# Side-chain swaps in a minibinder against a methylase

The target is a methylase, or possibly one domain of it. Its binding site is made mostly of helices and loops, and the binder is an 83-residue miniprotein.

Target sequence: MHKDKPFSQACENNKAPILEKLATLFKQPGTILEIGTGTGQHAVHFADRLPHLVWQPTDHPQNAQLCRPWIADSGLANINPPIALNVLDGVWFDLPAIIGAFSANTAHIMVWEEVRAMFLGIGGVLPSNGVFSLYGPFRYGGRHTSESNERFDRSLRAQASHMGIRDIEDLKALGEETGLVLEEDFEMPANNRLLVWRKS

Starting binder: SEEAYDAAAEEGVEIAEEIAEELEATVQVTEWDDPESPVSFVAELQFPGGDDPDELGQSRMLYIYLTPNEDSDEYDISARWLS

Predicted structure:
Amino acid sequence: MHKDKPFSQACENNKAPILEKLATLFKQPGTILEIGTGTGQHAVHFADRLPHLVWQPTDHPQNAQLCRPWIADSGLANINPPIALNVLDGVWFDLPAIIGAFSANTAHIMVWEEVRAMFLGIGGVLPSNGVFSLYGPFRYGGRHTSESNERFDRSLRAQASHMGIRDIEDLKALGEETGLVLEEDFEMPANNRLLVWRKS
Amino acid sequence: SEEAYDAAAEEGVEIAEEIAEELEATVQVTEWDDPESPVSFVAELQFPGGDDPDELGQSRMLYIYLTPNEDSDEYDISARWLS
């Protein structure tokens, strides 16, 4: 079957600026856990450009195989097979040992309990001083960084009241409960941020 | 049948395009065919970033499932946002 690979233009647009930050965050060899790998475009790009890392893709069981065509076409040896991981009831201790974690565009589409589970799971598997990098839109003091994010947030909440762009203050409180301290908050294109959480 | 699948696939793409138009987003749809995946299409909706038409906002993934109908030569179509 000659079907196109699943494709995200957003991943193509943001992969270079995200890579620039990840290159400074993940200098040591080791495995990076990705939550919500999606199409696999990030996994391929980052593993190709950061050959000292091993990329561990994960996604919800219903989506976990979506990244396989991109990974297969890449021919890269430093990307592990995807693991089906539901953050709420996944078996976090069966994951390989990791040095860091990455997730893009997940926190605003999860229910809050899933966001909590993601932070708790990552906090539990990260080594001391490990980094969790979280990319997406966020609110500050209940205010959006752009009108377009505000409109997007309203559409998310209208569809499901539990979705929405998260407040940085709520994430900081969650970090305190799970051993993750917000260390950096980088401004990124498209009204997004790259949050850097350090395991204490 | 192949004809029934193709008809459902065309309808699935139209559903994604209609949702994107209602939400004032543009859409890119990619067909997916992996026997280990229940997803048939991945539709990315790109929202506007502001008053400048070249400014990008957020994007969102809509997954479309085509499921054989046991009682007919048709497919049931469902669409779900990721997560």
């Amino acid at each position: 079957m000659h079907k196109d690979k699943p494709f995200s233009q957003a991943c193509e647009n943001n992969k270079a600026p995200i890579l620039e930050k990840l290159a400074t965050l993940f200098k040591q060899p080791g495995t990076i856990l990705e939550i919500g790998t999606g199409t696999g475009q990030h996994a391929v790009h980052f593993a190709d450009r950061l050959p000292h890392l091993v990329w561990q893709p994960t996604d919800h069981p219903q989506n976990a195989q979506l990244c396989r065509p991109w990974i297969a076409d890449s021919g890269l040896a430093n990307i592990n097979p995807p693991i089906a991981l539901n953050v709420l009831d996944g078996v976090w201790f069966d994951l390989p040992a990791i040095i860091g974690a990455f997730s893009a565009n997940t926190a605003h589409i999860m229910v809050w309990e899933e966001v909590r589970a993601m932070f708790l799971g990552i906090g539990g598997v990260l080594p001391s001083n490990g980094v969790f990098s979280l990319y997406g839109p966020f609110r500050y003091g209940g205010r959006h960084t752009s009108e377009s994010n505000e409109r997007f947030d309203r559409s998310l909440r209208a569809q499901a009241s539990h979705m929405g762009i998260r407040d940085i203050e709520d994430l900081k409180a969650l970090g305190e409960e799970t051993g993750l301290v917000l260390e950096e908050d980088f401004e990124m294109p498209a009204n997004n941020r790259l949050l850097v959480w350090r395991k204490s | 049948s192949e004809e029934a699948y193709d008809a459902a696939a065309e309808e699935g793409v139209e559903i994604a395009e209609e949702i994107a138009e209602e939400l004032e987003a543009t859409v890119q749809v990619t067909e997916w065919d992996d026997p280990e995946s229940p997803v048939s299409f991945v539709a990315e909706l790109q929202f506007p970033g502001g008053d400048d038409p070249d400014e990008l906002g957020q994007s969102r993934m809509l997954y479309i499932y085509l499921t054989p109908n046991e009682d007919s030569d048709e497919y049931d179509i469902s669409a779900r946002w990721l997560s």

The site includes the target's N-terminal stretch from Pro6 to Ala10, a patch from Gln62 to Pro69, and a helix bearing Ser148, Phe152 and Gln159. All structures and outcomes here are computed rather than measured, and real binding may differ.

Each candidate is made from, and compared with, the baseline: the best design so far, initially the starting binder. Swapped residues always belong to the binder, and swaps carry forward only where stated.

## Gly50→Asp

How does Gly50→Asp change binding to the target?

Prediction: It erodes binding severely. The loop glycine only grazes target Ser148 and Arg151. With aspartate, the binder has no reliably modelled placement, so contacts cannot explain the loss.

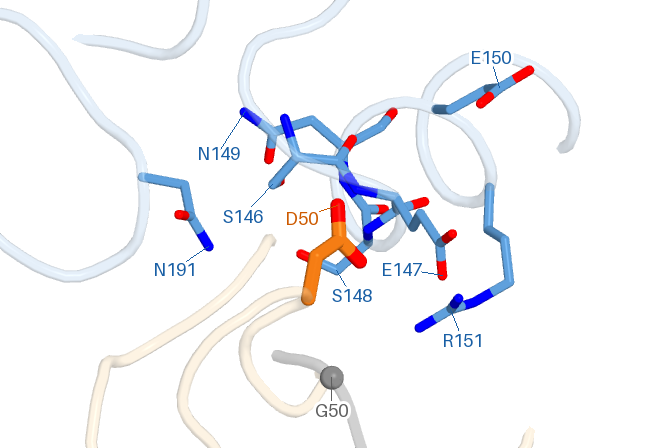
Gly50→Asp is laid onto the earlier pose near target Glu147, Ser148 and Arg151, with the old side chain gray, the new one orange and target residues blue. In every panel, a dashed line is a polar contact in that particular model; the text follows the consensus of the predictions, so the two can differ.

## Ser59→Val

Does the Ser59→Val candidate retain, exceed or fall short of the baseline's binding?

Prediction: It falls far short. Serine, on the third strand, lightly brushes target Ala10 and Phe152. Valine presses against target Gln9 and Ala10, the binder shifts, and binder Asp34 loses its salt bridge to target Arg68. The branched side chain may need more room than this spot offers.

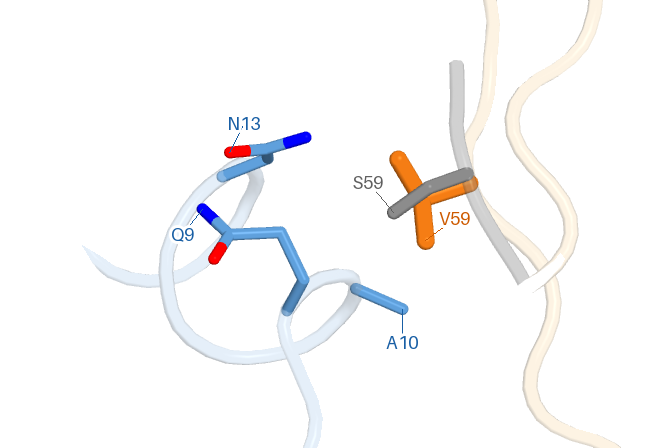
Ser59→Val is shown by target Gln9, Ala10 and Asn13, with the old binder laid onto the new pose.

## Ser59→Leu

Does Ser59→Leu gain or lose affinity compared with the baseline?

Prediction: It loses a great deal of affinity. Leucine rests against target Ala10, while the backbone of binder Gly49 loses its hydrogen bond to target Ser148. Together with valine, this suggests that position 59 suits a small or polar residue.

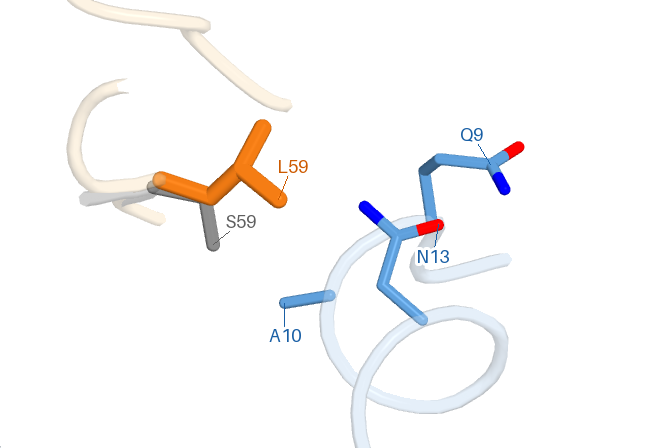
Ser59→Leu is shown beside target Gln9, Ala10 and Asn13.

## Glu44→Val

What does Glu44→Val do to binding?

Prediction: It erodes binding sharply. From the second strand, glutamate hydrogen-bonds to target Ser8 and the backbone of Gln9 and Ala10, a natural fit for a carboxylate at the start of a helix. The valine candidate finds no dependable pose. Lost bonds, valine's branched shape, or both could be responsible.

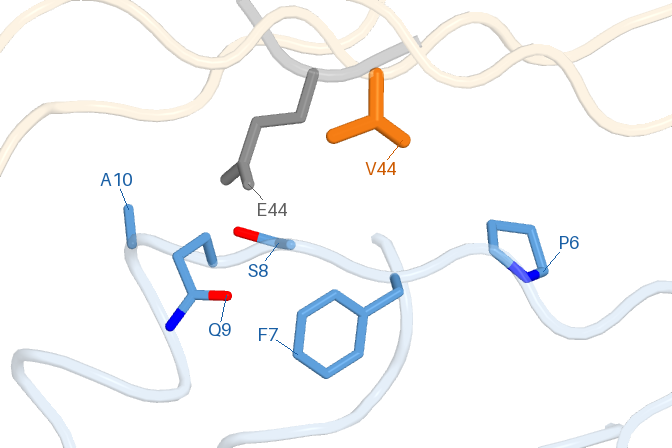
Glu44→Val is shown along target Pro6 through Ala10.

## Val42→Ile, Tyr63→Ser and Tyr65→Lys

Does this candidate match, exceed or fall short of the baseline's binding?

Prediction: It falls short. On the second strand, Ile42 keeps valine's contact with target Leu66 but not Pro6. On the third, Ser63 trades tyrosine's packing against target Asn63 and Leu66 for a hydrogen bond to Gln62, which binder position 65 skims either way. The pose moves, and binder Glu44 leaves target Ser8. Lost aromatic packing is a plausible cause, but no swap is isolated.

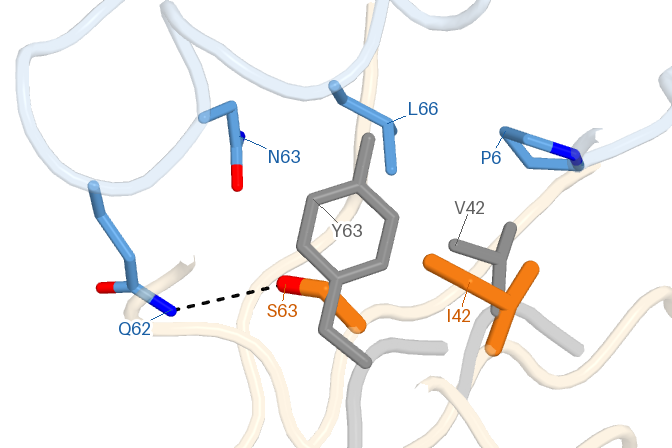
Tyr63→Ser and Val42→Ile are shown with target Pro6, Gln62, Asn63 and Leu66.

## Gly50→Asp, Arg60→Leu and Ser83→Asn

Does the binder gain or lose affinity with these swaps?

Prediction: It gains affinity, and all three swaps enter the baseline. Asp50 hydrogen-bonds to target Ser148, which glycine hardly reaches, despite the like charge of target Glu147 nearby. On the third strand, Leu60 gives up arginine's hydrogen bond to target Gln159 but keeps Phe152 and Leu156 and adds Ile109, a hydrophobic group that should suit leucine. At the binder's C-terminus, Asn83 meets target Thr106, whereas serine meets Ile109.

Gly50→Asp alone fares far worse, so its effect appears to depend on its companions. The credit cannot be assigned to any one swap.

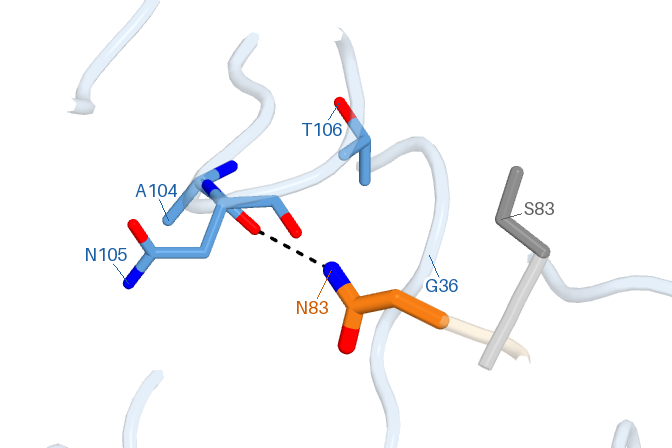
Ser83→Asn is shown near target Gly36, Ala104, Asn105 and Thr106, with the old binder laid onto the new pose.

## Phe47→Leu, Asp50→Ser and Tyr65→Lys

How do these swaps together change binding?

Prediction: They leave binding about as it is. In its loop, Leu47 keeps target Phe152 but loses Ser155. Ser50 drops the hydrogen bonds to target Ser148 along with the close approach to Glu147, and Lys65 loses tyrosine's packing against target Gln62. These contacts may be dispensable, or reduced charge repulsion may offset their loss.

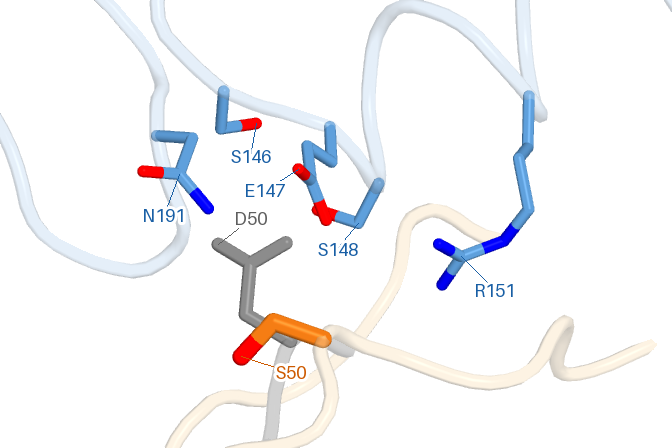
Asp50→Ser is shown near target Glu147, Ser148 and Arg151.

## Ile19→Arg, Gly49→Pro and Glu55→His

Does this candidate retain, exceed or fall below the baseline's binding?

Prediction: It roughly retains it. Position 19, on the first helix, only grazes target Gln159 with either side chain. In the loop, Pro49 preserves glycine's backbone hydrogen bond to target Arg151, and His55 loses just a faint touch on target Asn191.

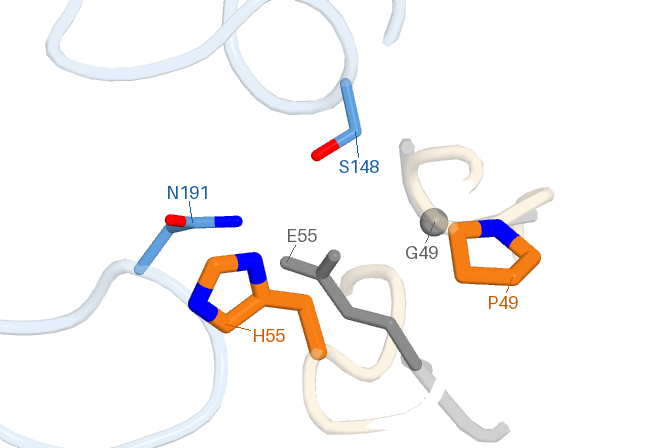
Gly49→Pro and Glu55→His are shown with target Ser148 and Asn191.

## Phe47→Trp

Does Phe47→Trp gain or lose affinity?

Prediction: Neither; affinity is essentially conserved. Both rings lie against target Phe152 and Ser155, so the larger one finds no new partner. Elsewhere, binder Leu56 gains packing against target Gln9 and Ala10, while binder Pro38 and Tyr65 lose theirs against target Gln62.

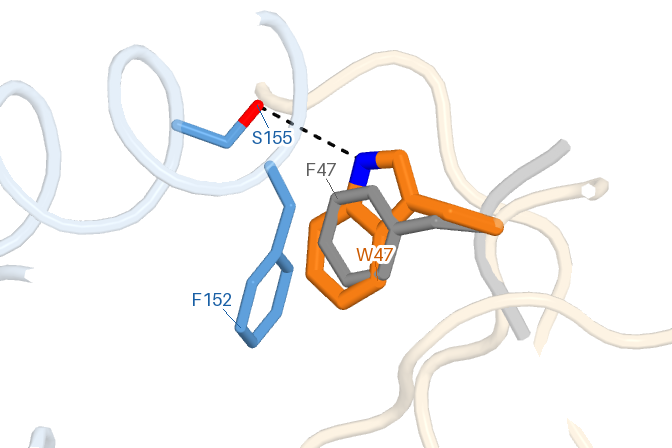
Phe47→Trp is shown beside target Phe152 and Ser155.

## Ile19→Leu, Glu31→Gln and Arg80→His

What do these swaps do to binding?

Prediction: They leave it much the same. Leu19 skims target Gln159 as isoleucine does. Loop residue Gln31 exchanges a glancing contact with target Asp4 for a backbone-to-backbone hydrogen bond with target His2. On the fourth strand, His80 loses arginine's slight contact with target Gln62. All three positions seem peripheral in this baseline.

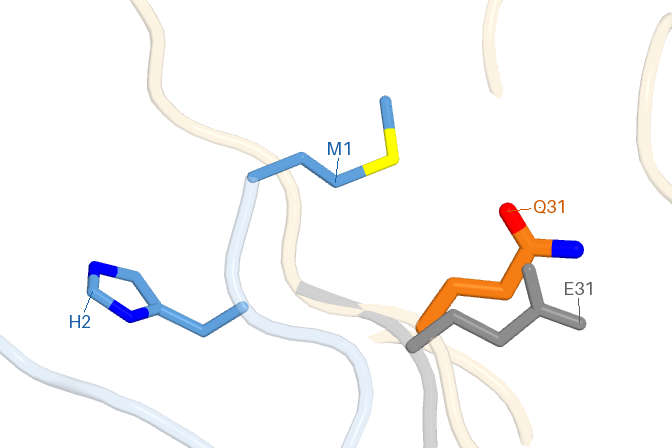
Glu31→Gln is shown near target Met1 and His2.

## Gln58→Gly

Does Gln58→Gly keep, exceed or fall short of the baseline's binding?

Prediction: It keeps about the same binding. The loop glutamine lies against target Pro137 and Phe152 and hydrogen-bonds to Asn149, Asn192 and the backbone of Ala190. Glycine keeps only a trace of the Phe152 contact. A new salt bridge from binder Asp50 to target Arg151 may compensate, though the contacts do not fully explain the tolerance.

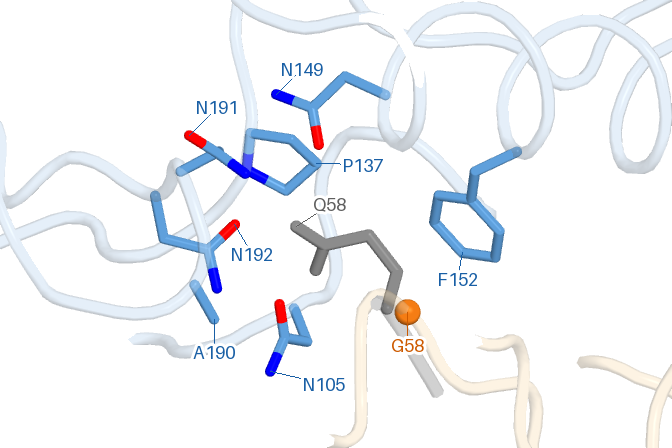
Gln58→Gly is shown among target Pro137, Asn149, Phe152, Ala190 and Asn192.

## Leu56→Ala

Is affinity gained or lost with Leu56→Ala?

Prediction: Neither; it stays about level. This loop leucine only brushes target Asn13 and Ala190, and alanine still brushes the latter, so there is probably little packing to lose.

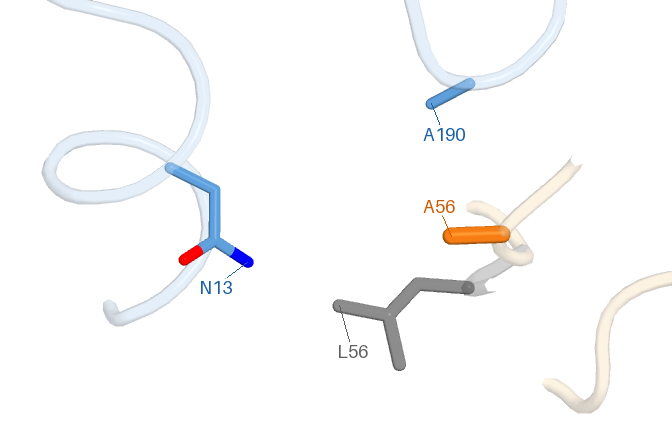
Leu56→Ala is shown with target Asn13 and Ala190.

## Glu44→Ala, Asp50→Asn and Leu82→Met

How does this combination change binding?

Prediction: It leaves binding roughly as it is. Ala44 and Asn50 have no lasting target contact, giving up the hydrogen bonds around target Ser8 and Ser148. On the fourth strand, Met82 keeps leucine's contact with target Asn63 and adds Leu66. The binder shifts, and its Gln28 bonds to the backbone of target Phe7. The new arrangement may make up for the losses, and Glu44 appears replaceable in this setting.

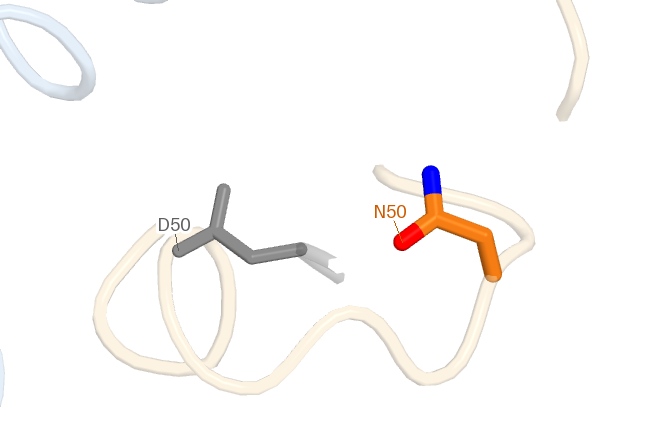
Asp50→Asn is shown with the old binder laid onto the new pose and no target residue near enough to draw.

## Glu55→Thr

Does Glu55→Thr retain, surpass or fall short of the baseline's binding?

Prediction: It more or less retains it. Glutamate scarcely reaches target Asn191 and threonine has no consistent partner, suggesting that this loop position contributes little.

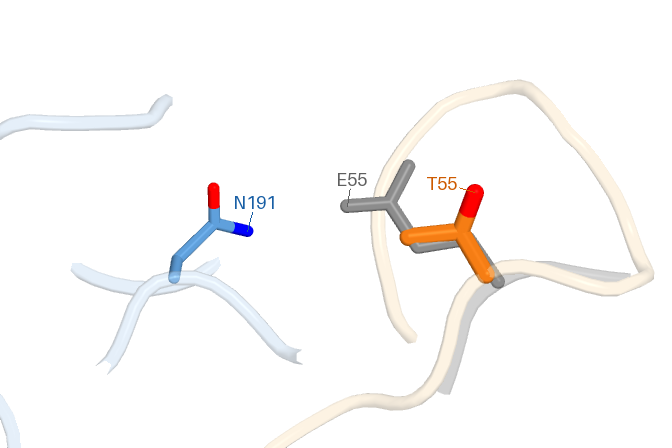
Glu55→Thr is shown near target Asn191.

## Thr30→Glu, Glu36→Ser and Phe47→Leu

Does this candidate gain or lose affinity?

Prediction: Neither; affinity is largely conserved. On the first strand, Glu30 trades threonine's packing against target Pro6 and Phe7 for a salt bridge to target Lys3. Loop residue Ser36 replaces a salt bridge to target Arg68 with a hydrogen bond, and Leu47 again keeps target Phe152 but not Ser155. Gains and losses may cancel.

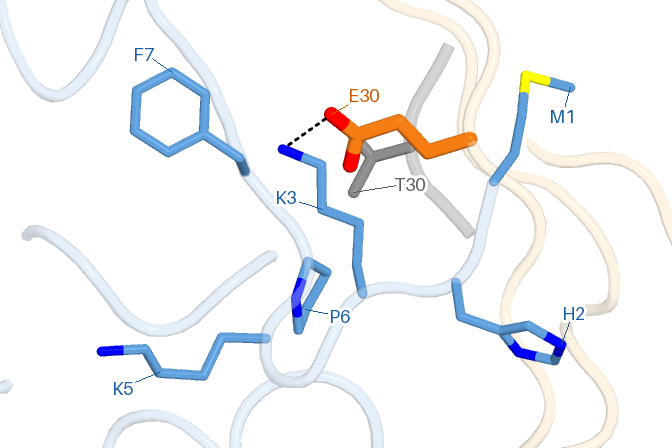
Thr30→Glu is shown by target Lys3, Lys5, Pro6 and Phe7.

## Glu55→Tyr

What does Glu55→Tyr do to binding?

Prediction: It leaves binding nearly unchanged. The marginal contact with target Asn191 disappears, and the ring finds nothing steady to rest on, just as with histidine and threonine.

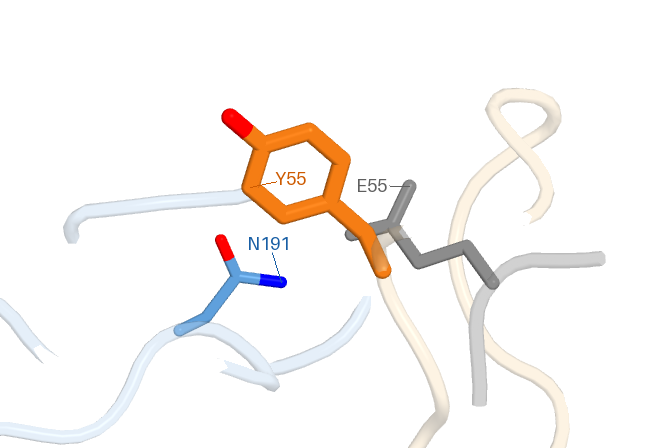
Glu55→Tyr is shown near target Asn191.

## Leu82→Gly

Does Leu82→Gly retain, exceed or fall short of the baseline's binding?

Prediction: It exceeds it, and the swap joins the baseline. Leucine sits against target Asn63, whereas glycine only grazes target Ile109. Nearby, binder Arg80 now hydrogen-bonds to target Asn63, and binder Tyr65 to the backbone of target Gln62, although binder Trp81 loses its bond to target Gln159. Removing the side chain may give these neighbours the room or flexibility to engage the target's polar loop.

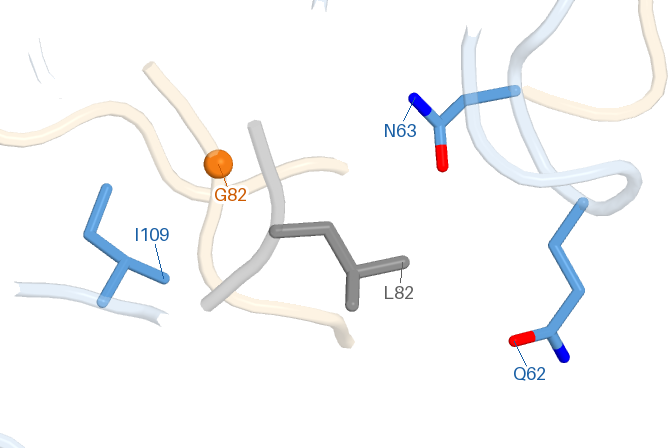
Leu82→Gly is shown with target Gln62, Asn63 and Ile109.

## Gly50→Asp, Arg60→Leu, Leu82→Gly and Ser83→Asn together

The best design overall carries these four swaps and is predicted to bind far better than the start, with a confidently modelled interface.

Final binder: SEEAYDAAAEEGVEIAEEIAEELEATVQVTEWDDPESPVSFVAELQFPGDDDPDELGQSLMLYIYLTPNEDSDEYDISARWGN

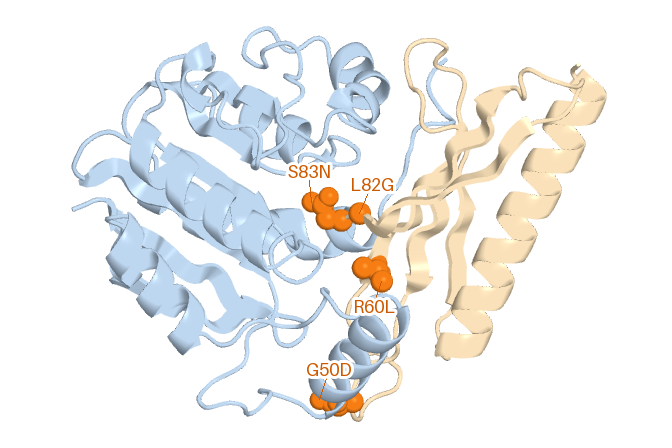
The whole final complex is shown with the target pale blue, the binder pale orange and side chains that differ from the start as orange spheres.

## What this target wants from a binder

The predictions favor hydrophobic cover over two areas. Binder Trp32 and Val42 cover target Pro6 and Leu66, with binder Tyr63 lying against target Asn63 and Leu66. Binder Leu60 fills the patch of target Ile109, Phe152 and Leu156, supported along the target helix by binder Leu23, Phe47 and Trp81. Position 47 also accepts leucine or tryptophan.

Polar side chains surround this packing in the favored design. Binder Glu44 bonds to target Ser8 through Ala10, binder Asp50 to target Ser148, binder Tyr65 and Arg80 to the target's Gln62–Asn63 loop, and binder Asn83 to the target backbone at Gly36 and Ala104. Not every such bond seems essential: Gln58 can be replaced at little predicted cost, as can Asp50 and Glu44 in certain combinations.

The predictions also favor small residues at two binder positions, serine at 59 and glycine at 82. They argue against bulkier hydrophobic residues at 59, valine at 44, Asp50 introduced alone, and the combination of Ile42, Ser63 and Lys65. The swaps tried at binder positions 19, 55 and 56 make little computed difference.